Client: What is the target?

Consultant: It is a Zn-ribbon domain-containing OB-fold protein, or possibly one domain of it. The site of interest combines strands, loops near the start and end of the chain, and part of a helix.

Client: We begin with a 63-residue minibinder and these sequences.

Target: MSELRNAREISLPMDASFRWSVGEYMERFFAELGEEKLVGIRCPSCRKVFVPPRMVCEYCFAETEGWVEVGPRATVVAFTVAHVEVDPKSGGLRDLEVPRIVALIRPDGADSAFVHRVYEVGPEDMQVGMKLEPVWTAEPCGYLFDLPCFRPVKGGR

Starting binder: GSSDSEYAEVFSFSPDTSEEEIDAFIEAVLENARMAGFKRARIIIYRDEDDGNIYVETHFYRN

The predicted pose of the binder on its target:
Amino acid sequence: MSELRNAREISLPMDASFRWSVGEYMERFFAELGEEKLVGIRCPSCRKVFVPPRMVCEYCFAETEGWVEVGPRATVVAFTVAHVEVDPKSGGLRDLEVPRIVALIRPDGADSAFVHRVYEVGPEDMQVGMKLEPVWTAEPCGYLFDLPCFRPVKGGR
Amino acid sequence: GSSDSEYAEVFSFSPDTSEEEIDAFIEAVLENARMAGFKRARIIIYRDEDDGNIYVETHFYRN
């Protein structure tokens, strides 16, 4: 239960060692999004499907292959309401004017999950296990890869 | 050295959230930050004794 007794701190470099290969895979991923499809890629060894796609399976170290359509619905694995209380730089920042719902979501058919914003639902109505669907619009929800927002599936699941 | 983060965000999780769920969430946030072009991250995880919640403080740097 109370397994987090002490603060845990991790500092790490985040420079992608596979940046050029990620670009190739992400180009395919974004092209399929333009066709309102989510795609992942399969490891030929352990058969896990990863979203977003990546060149090397982190478990098997084998080169991935075998593009797989996943979702487009996804399941909420975990969620939180993000806010910034303290800006380490200024020491004075408080809450976001509009708190945002951020969820870890796993597309149907994928063995990995990714974090994304969830819209069209109040924090009090969020629950683990609920189904979400992408909102296919021209307006991007994220900043880097302009993924569609996700919202609860009609019918309350 | 220079420790000012270029982006910081604090997530709160209920006391019931498992370590596995929190670790998966952190890995996904790191992936988003990498794709956004950040070069370094500093992650602090702690439980607040006053409210029992688990806080994940993320700091990202473009240097």

Consultant: Every structure here, and every gain, loss or tie, is a computational estimate rather than a measurement. Each candidate is compared with the working design, the best so far. That is initially the starting binder, which the predictions cannot place reliably on the target.

Client: What does D4L/D23S do?

Consultant: It ranks about the same. Binder loop residue Asp4 becomes hydrophobic and helix residue Asp23 becomes small and neutral, but removing these charges leaves the placement uncertain.

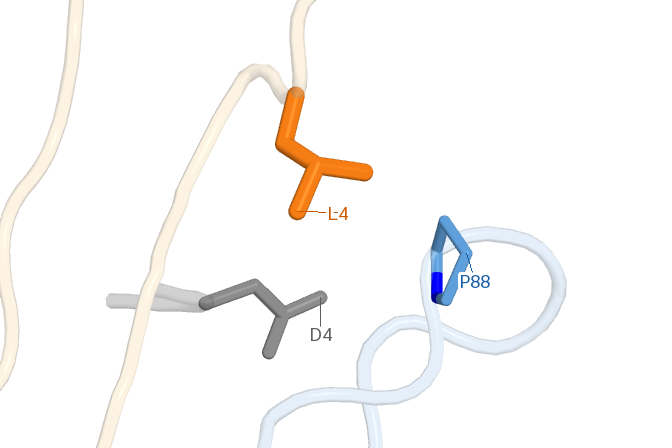
D4L near target Pro88, with the old binder laid onto the new pose, the old side chain gray, the new one orange and target residues blue. Throughout, dashed lines are the polar contacts of just the one model drawn; the discussion ignores those that don't recur across predictions.

Client: And A36L/R42I?

Consultant: The ranking hardly moves. The binder gains greasy side chains in its helix and second strand, yet no dependable interface emerges.

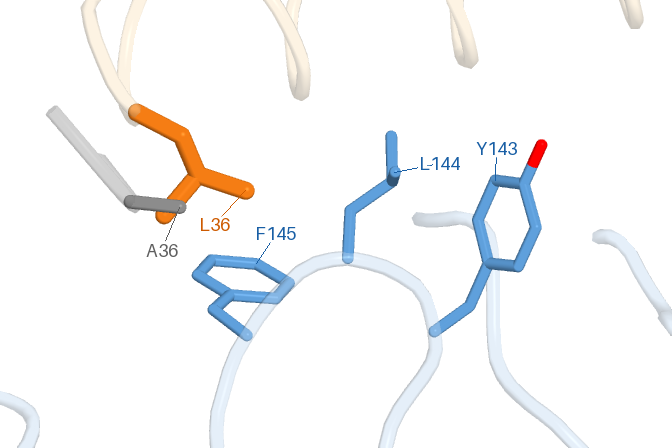
A36L with target Tyr143, Leu144 and Phe145.

Client: What about E19D/I43V?

Consultant: It performs much the same in silico. Each swap trims a carbon, in the helix and second strand respectively, while preserving the chemistry. The pose stays unresolved.

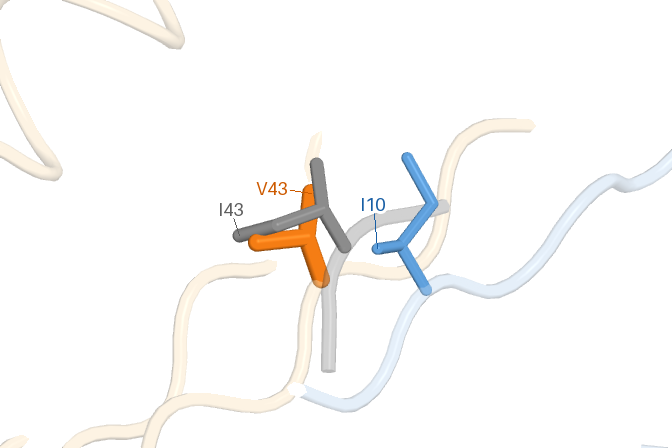
I43V beside target Ile10.

Client: Suppose the pair is R40K/I43V?

Consultant: That is a comparable predicted binder. These conservative second-strand swaps retain a positive charge and a branched hydrophobe, with no trustworthy contacts to interpret.

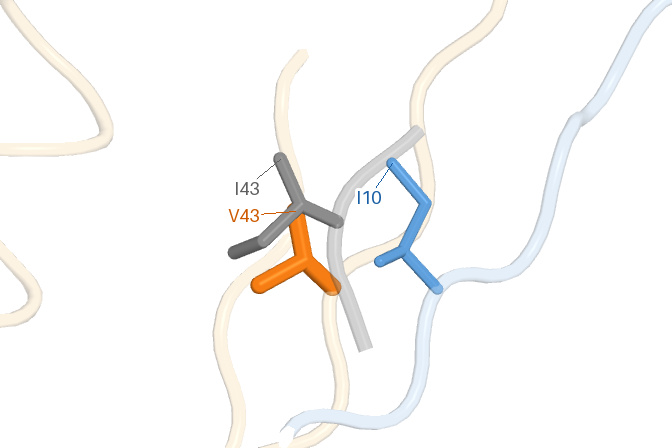
I43V and target Ile10.

Client: How does E21R/F25Q/E31A fare?

Consultant: It ranks lower. The binder's helix has one charge reversed, another removed and an aromatic ring replaced by an amide. Neither version docks convincingly, so contacts cannot explain the drop.

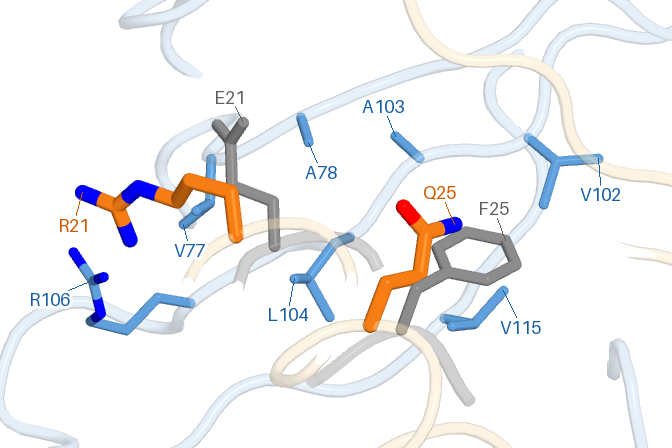
F25Q and E21R with target residues including Ala78, Leu104 and Arg106.

Client: What happens with E9S/A24S?

Consultant: It ranks level with the working design. Small hydroxyl side chains in the binder's first strand and helix do not settle its position.

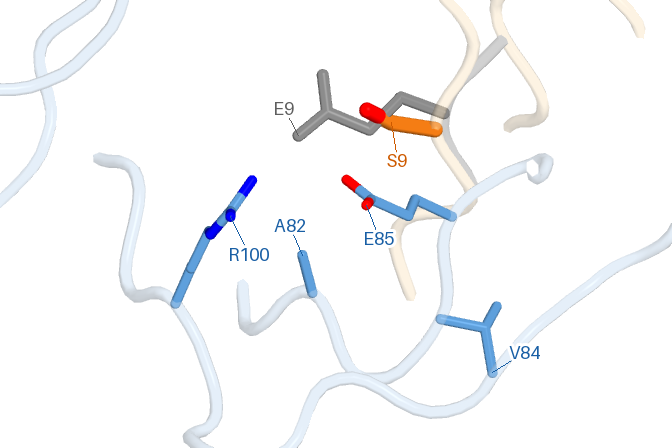
E9S with target Ala82, Val84, Glu85 and Arg100.

Client: And F13V/E19A/D23Q?

Consultant: This is a poorer predicted binder. The first strand loses a ring and the helix loses acidic groups, but without a reliable pose the cause is unclear.

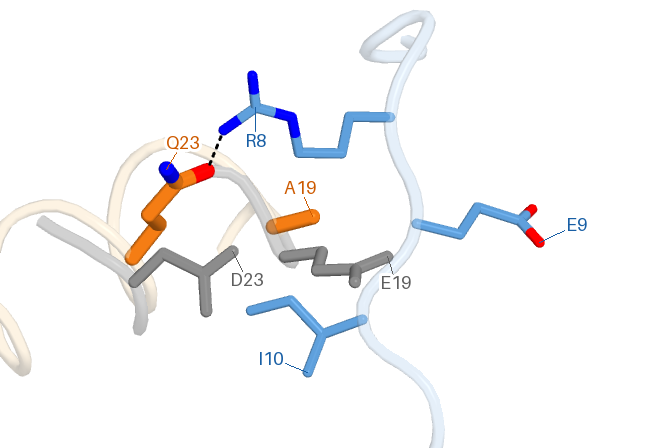
D23Q and E19A near target Arg8, Glu9 and Ile10, with the old binder laid onto the new pose.

Client: Does D4E/F60Y change anything?

Consultant: Its rank is essentially unchanged. A longer loop acid and an added hydroxyl on the third strand leave the docking ambiguous.

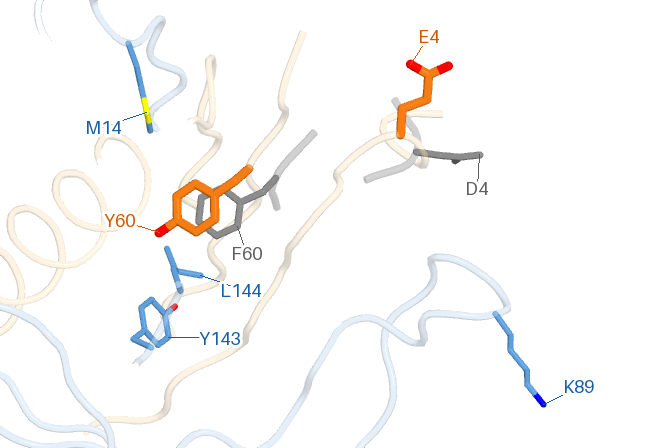
F60Y and D4E with target Met14, Lys89, Tyr143 and Leu144.

Client: How about L30F/A41G/R47K?

Consultant: It roughly ties in silico. The helix gains a ring, while the second strand loses a methyl and exchanges one basic residue for another. The binder still has no clear seat.

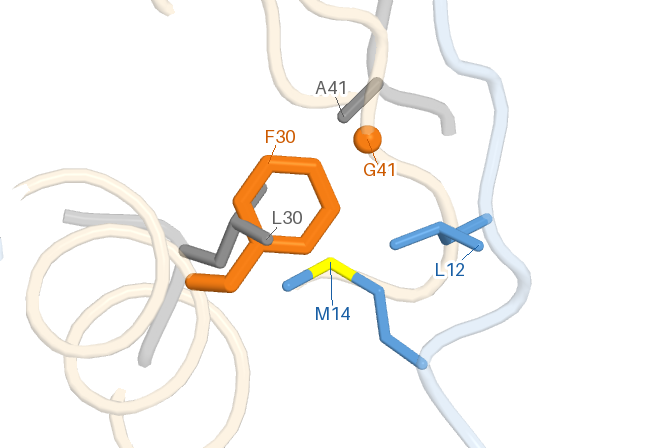
A41G and L30F with target Leu12 and Met14.

Client: And A36V/R40W?

Consultant: It ranks similarly. Extra hydrophobic bulk in the helix and second strand yields no credible pose, so the starting binder remains the working design.

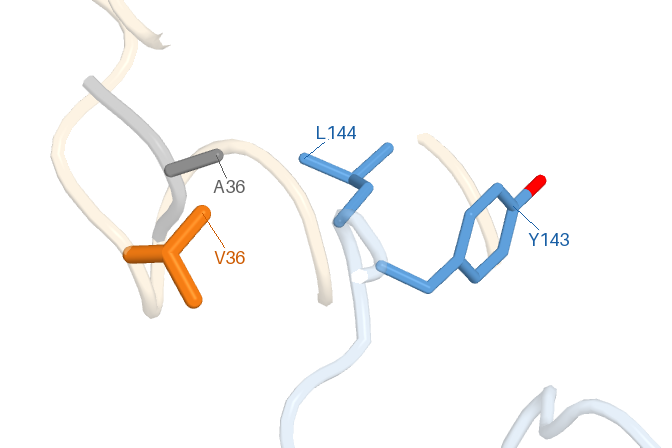
A36V with target Tyr143 and Leu144.

Client: What comes of N32F/R47T?

Consultant: It outperforms the working design in silico and replaces it. A defined pose appears, with the binder's helical Phe32 against target Phe114, Val115 and Phe145. An aromatic ring plausibly suits that oily patch better than asparagine's polar amide. Binder Thr47, on the second strand, only grazes target Glu3 and Leu4, though the pairing prevents crediting either swap alone.

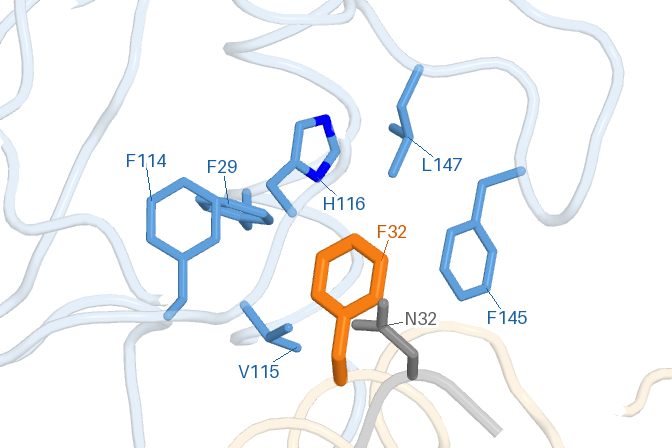
N32F among target residues including Phe114, Val115, Phe145 and Leu147.

Client: Where does V10L/G52E land?

Consultant: It ranks far higher, and both swaps carry forward. In the binder's first strand, Val10 only brushes target Ala82, Val84 and Leu93, whereas the longer Leu10 rests against target Val86. On the third strand, Gly52 has no steady partner and Glu52 just skims target Arg5.

Elsewhere, binder Ser3 and Ser5 gain hydrogen bonds to the backbone of target Pro88, while binder Phe25 loses contact with target Val115. Better seating of the binder's opening segment may explain the gain, but neither swap is isolated.

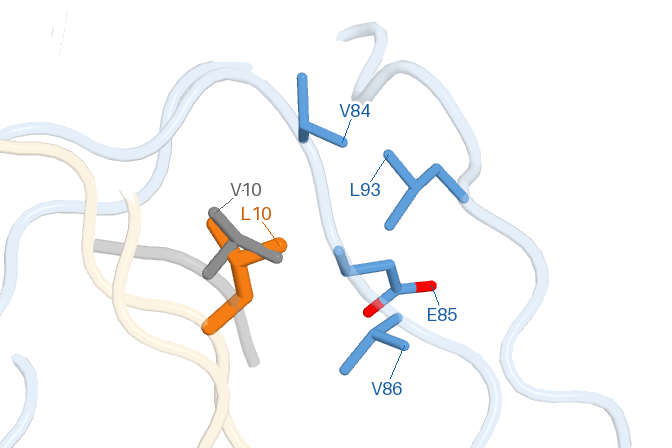
V10L with target Val84, Glu85, Val86 and Leu93.

Client: What about A24E/F25M?

Consultant: It is a much poorer predicted binder, and the pose becomes unreliable. In the working design's helix, Ala24 lightly touches target Leu104, and Phe25 covers a broad patch including target Ala78, Thr80, Val102 and Leu104. Placing a charge beside that largely nonpolar surface while removing the ring may be too disruptive.

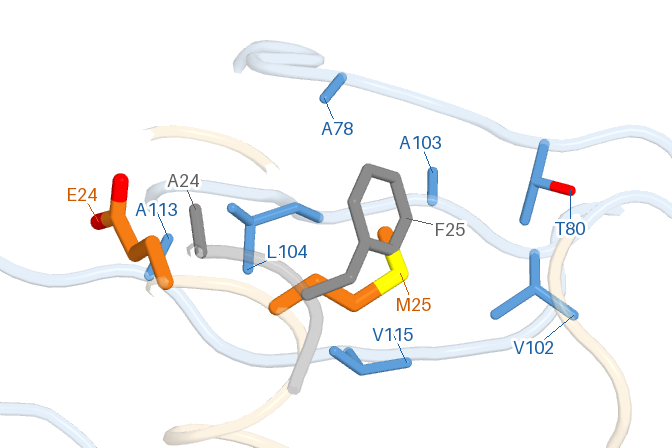
F25M and A24E with target residues including Ala78, Val102 and Leu104.

Client: And F25M/F38Y?

Consultant: It ranks far worse. Binder Met25 keeps target Ala78, Ala103 and Leu104 but covers less than the ring. In a binder loop, Phe38 leans on target Leu144, while Tyr38 makes only glancing contact with that residue and target Met14. Its hydroxyl may fit poorly there. Binder Leu10 also leaves target Val86, and gains elsewhere, including a hydrogen bond from binder Ser12 to target Val81, evidently do not compensate.

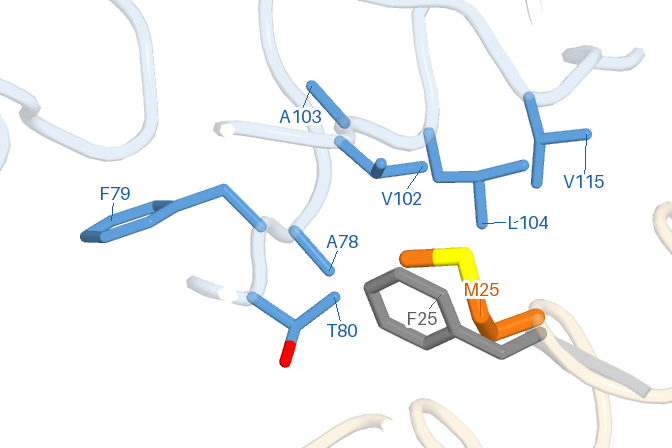
F25M with target residues including Ala78, Thr80, Ala103 and Leu104.

Client: How does F32V/F38Y compare?

Consultant: It underperforms badly in silico. Binder Phe32 reaches target Phe29, Pro52, Phe114, Phe145 and Leu147. The smaller Val32 retains only Phe145 of these, lying instead by target Tyr143 and Leu144. Binder Tyr38 again makes weak contact, and binder Ser5 loses its hydrogen bonds to target Pro88. Valine probably underfills the patch, although F38Y appears in both of these large drops and may contribute.

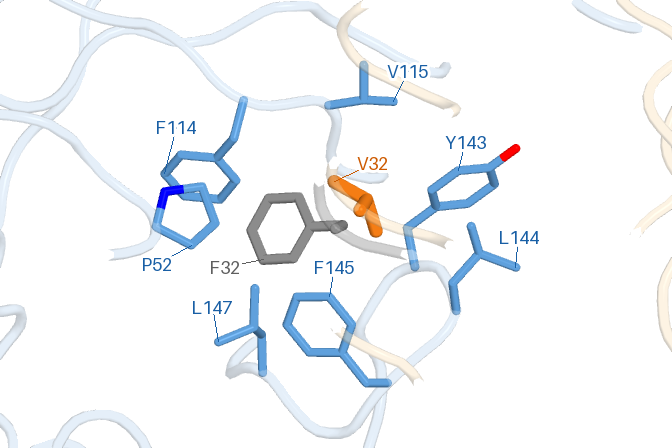
F32V with target residues including Phe114, Leu144, Phe145 and Leu147.

Client: What does F25M/A28G/V29A give?

Consultant: It is a better predicted binder and becomes the working design. All these swaps shrink helix side chains. Binder Met25 gives up part of the ring's footprint but lies against target Ala78, Leu104 and Val115. Where binder Ala28 touches target Phe114 and Val115, Gly28 makes a backbone-to-backbone hydrogen bond with Val115. Binder Ala29 nestles against that same valine, which Val29 scarcely reaches.

Binder Glu9 also gains a salt bridge to target Arg100, while binder Phe32 loses target Phe29 and Pro52. Less bulk may let the helix sit closer. Methionine's value seems to depend on its neighbors, given its earlier showings.

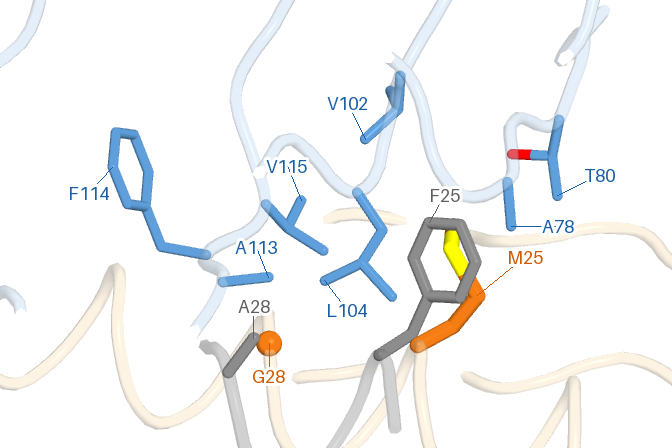
F25M and A28G with target residues including Ala78, Leu104, Phe114 and Val115.

Client: And M25R/Y46I?

Consultant: It ranks much lower, with no dependable pose. Arginine brings a charge to the nonpolar patch of target Ala78, Leu104 and Val115 that binder Met25 occupies. Isoleucine removes the second-strand ring lying against target Leu4 and Ala7. Either could be responsible.

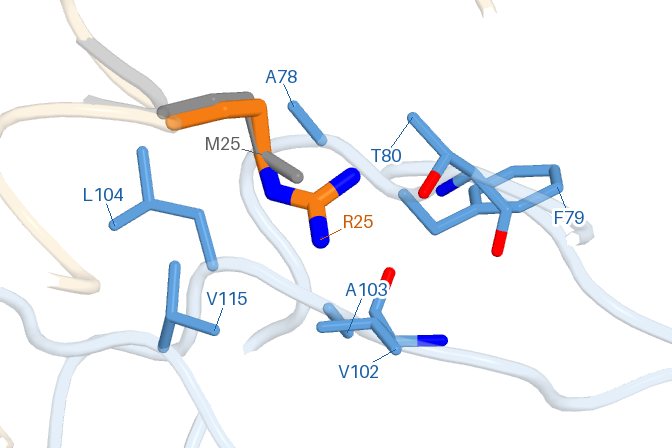
M25R with target residues including Ala78, Leu104 and Val115, the variant laid onto the earlier design's pose.

Client: What happens with S12I/N53L?

Consultant: Its predicted binding is far poorer, and its placement becomes uncertain. Binder Ser12, on the first strand, only brushes target Thr80 and Val81, and Asn53, on the third, has no consistent partner. Isoleucine might crowd the interface, but such sparse contacts do not explain the loss.

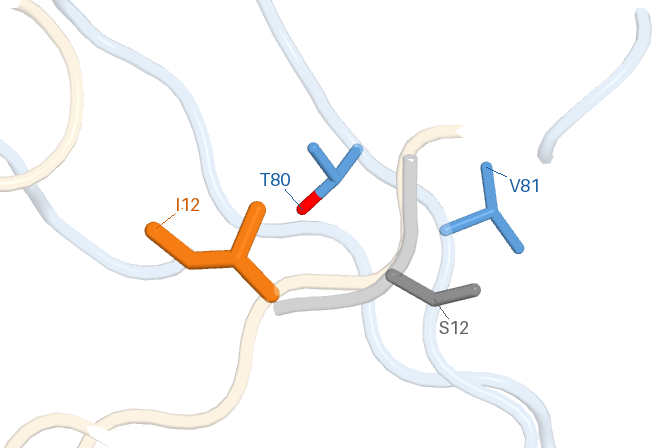
S12I with target Thr80 and Val81, the variant laid onto the earlier design's pose.

Client: How about E21I/E31D?

Consultant: It ranks far worse. In the binder's helix, Glu21 rests on target Ala78, which Ile21 hardly reaches. Binder Asp31 preserves Glu31's salt bridge to target Arg54 and its contact with target Pro52, and stays near the like-charged target Glu58, but it loses target Phe114. Binder Gly28's hydrogen bond to target Val115 also disappears. The longer glutamates may help seat the helix in ways that charge or greasiness alone cannot.

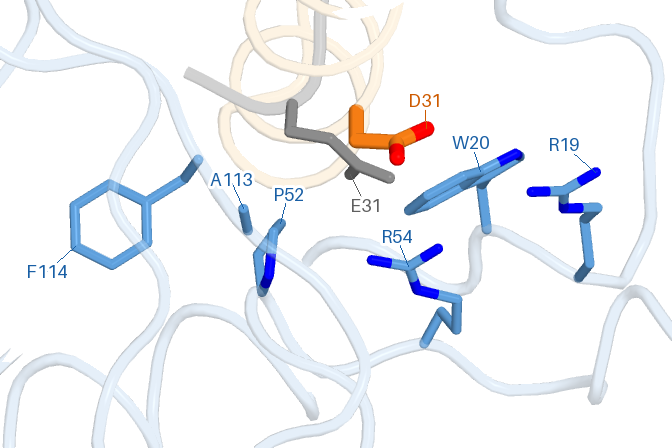
E31D with target residues including Pro52, Arg54 and Phe114.

Client: Which design is best overall?

Consultant: The one carrying V10L/F25M/A28G/V29A/N32F/R47T/G52E. It ranks far higher than the start, and its predicted interface is confident.

Final binder: GSSDSEYAELFSFSPDTSEEEIDAMIEGALEFARMAGFKRARIIIYTDEDDENIYVETHFYRN

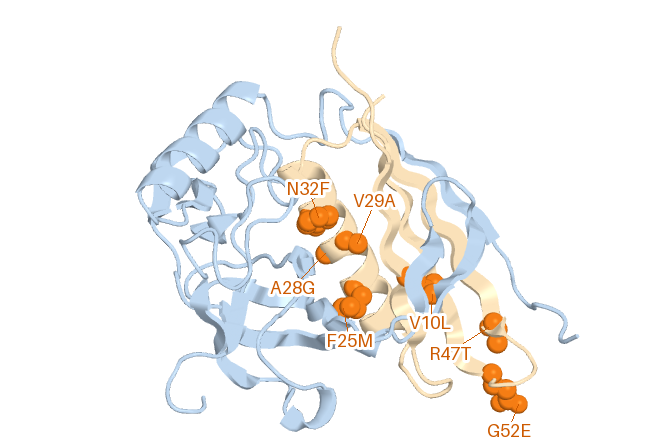
The whole final complex, with the target pale blue, the binder pale orange and side chains that differ from the start as orange spheres.

Client: So what does this target want from a binder?

Consultant: The predictions favor a helix with large hydrophobes at one end of its contact face and small residues in the middle. Binder Phe32 and Met35 cover the patch around target Phe114, Phe145 and Leu147, with Phe38 nearby. Gly28 and Ala29 allow a close approach to target Val115, and position 25 suits a nonpolar side chain, methionine in that setting. Glu31 reaches both target Arg54 and Phe114.

The modelled strands matter too. Binder Lys39, Ala41, Ile43, Ile45 and Thr47 form backbone hydrogen bonds along the target from Met14 back to Arg5, with Tyr46 against target Leu4 and Ala7. On the binder's first strand, Leu10 meets target Val86, Phe11 meets target Val102 and Val115, and Glu9 pairs with target Arg100 and Arg117.

The predictions disfavor candidates with charge at binder positions 24 or 25, smaller side chains at 31 or 32, tyrosine at 38, or isoleucine at 12, 21 or 46. Each of those swaps comes with another, so these are cautions about combinations rather than verdicts on single residues.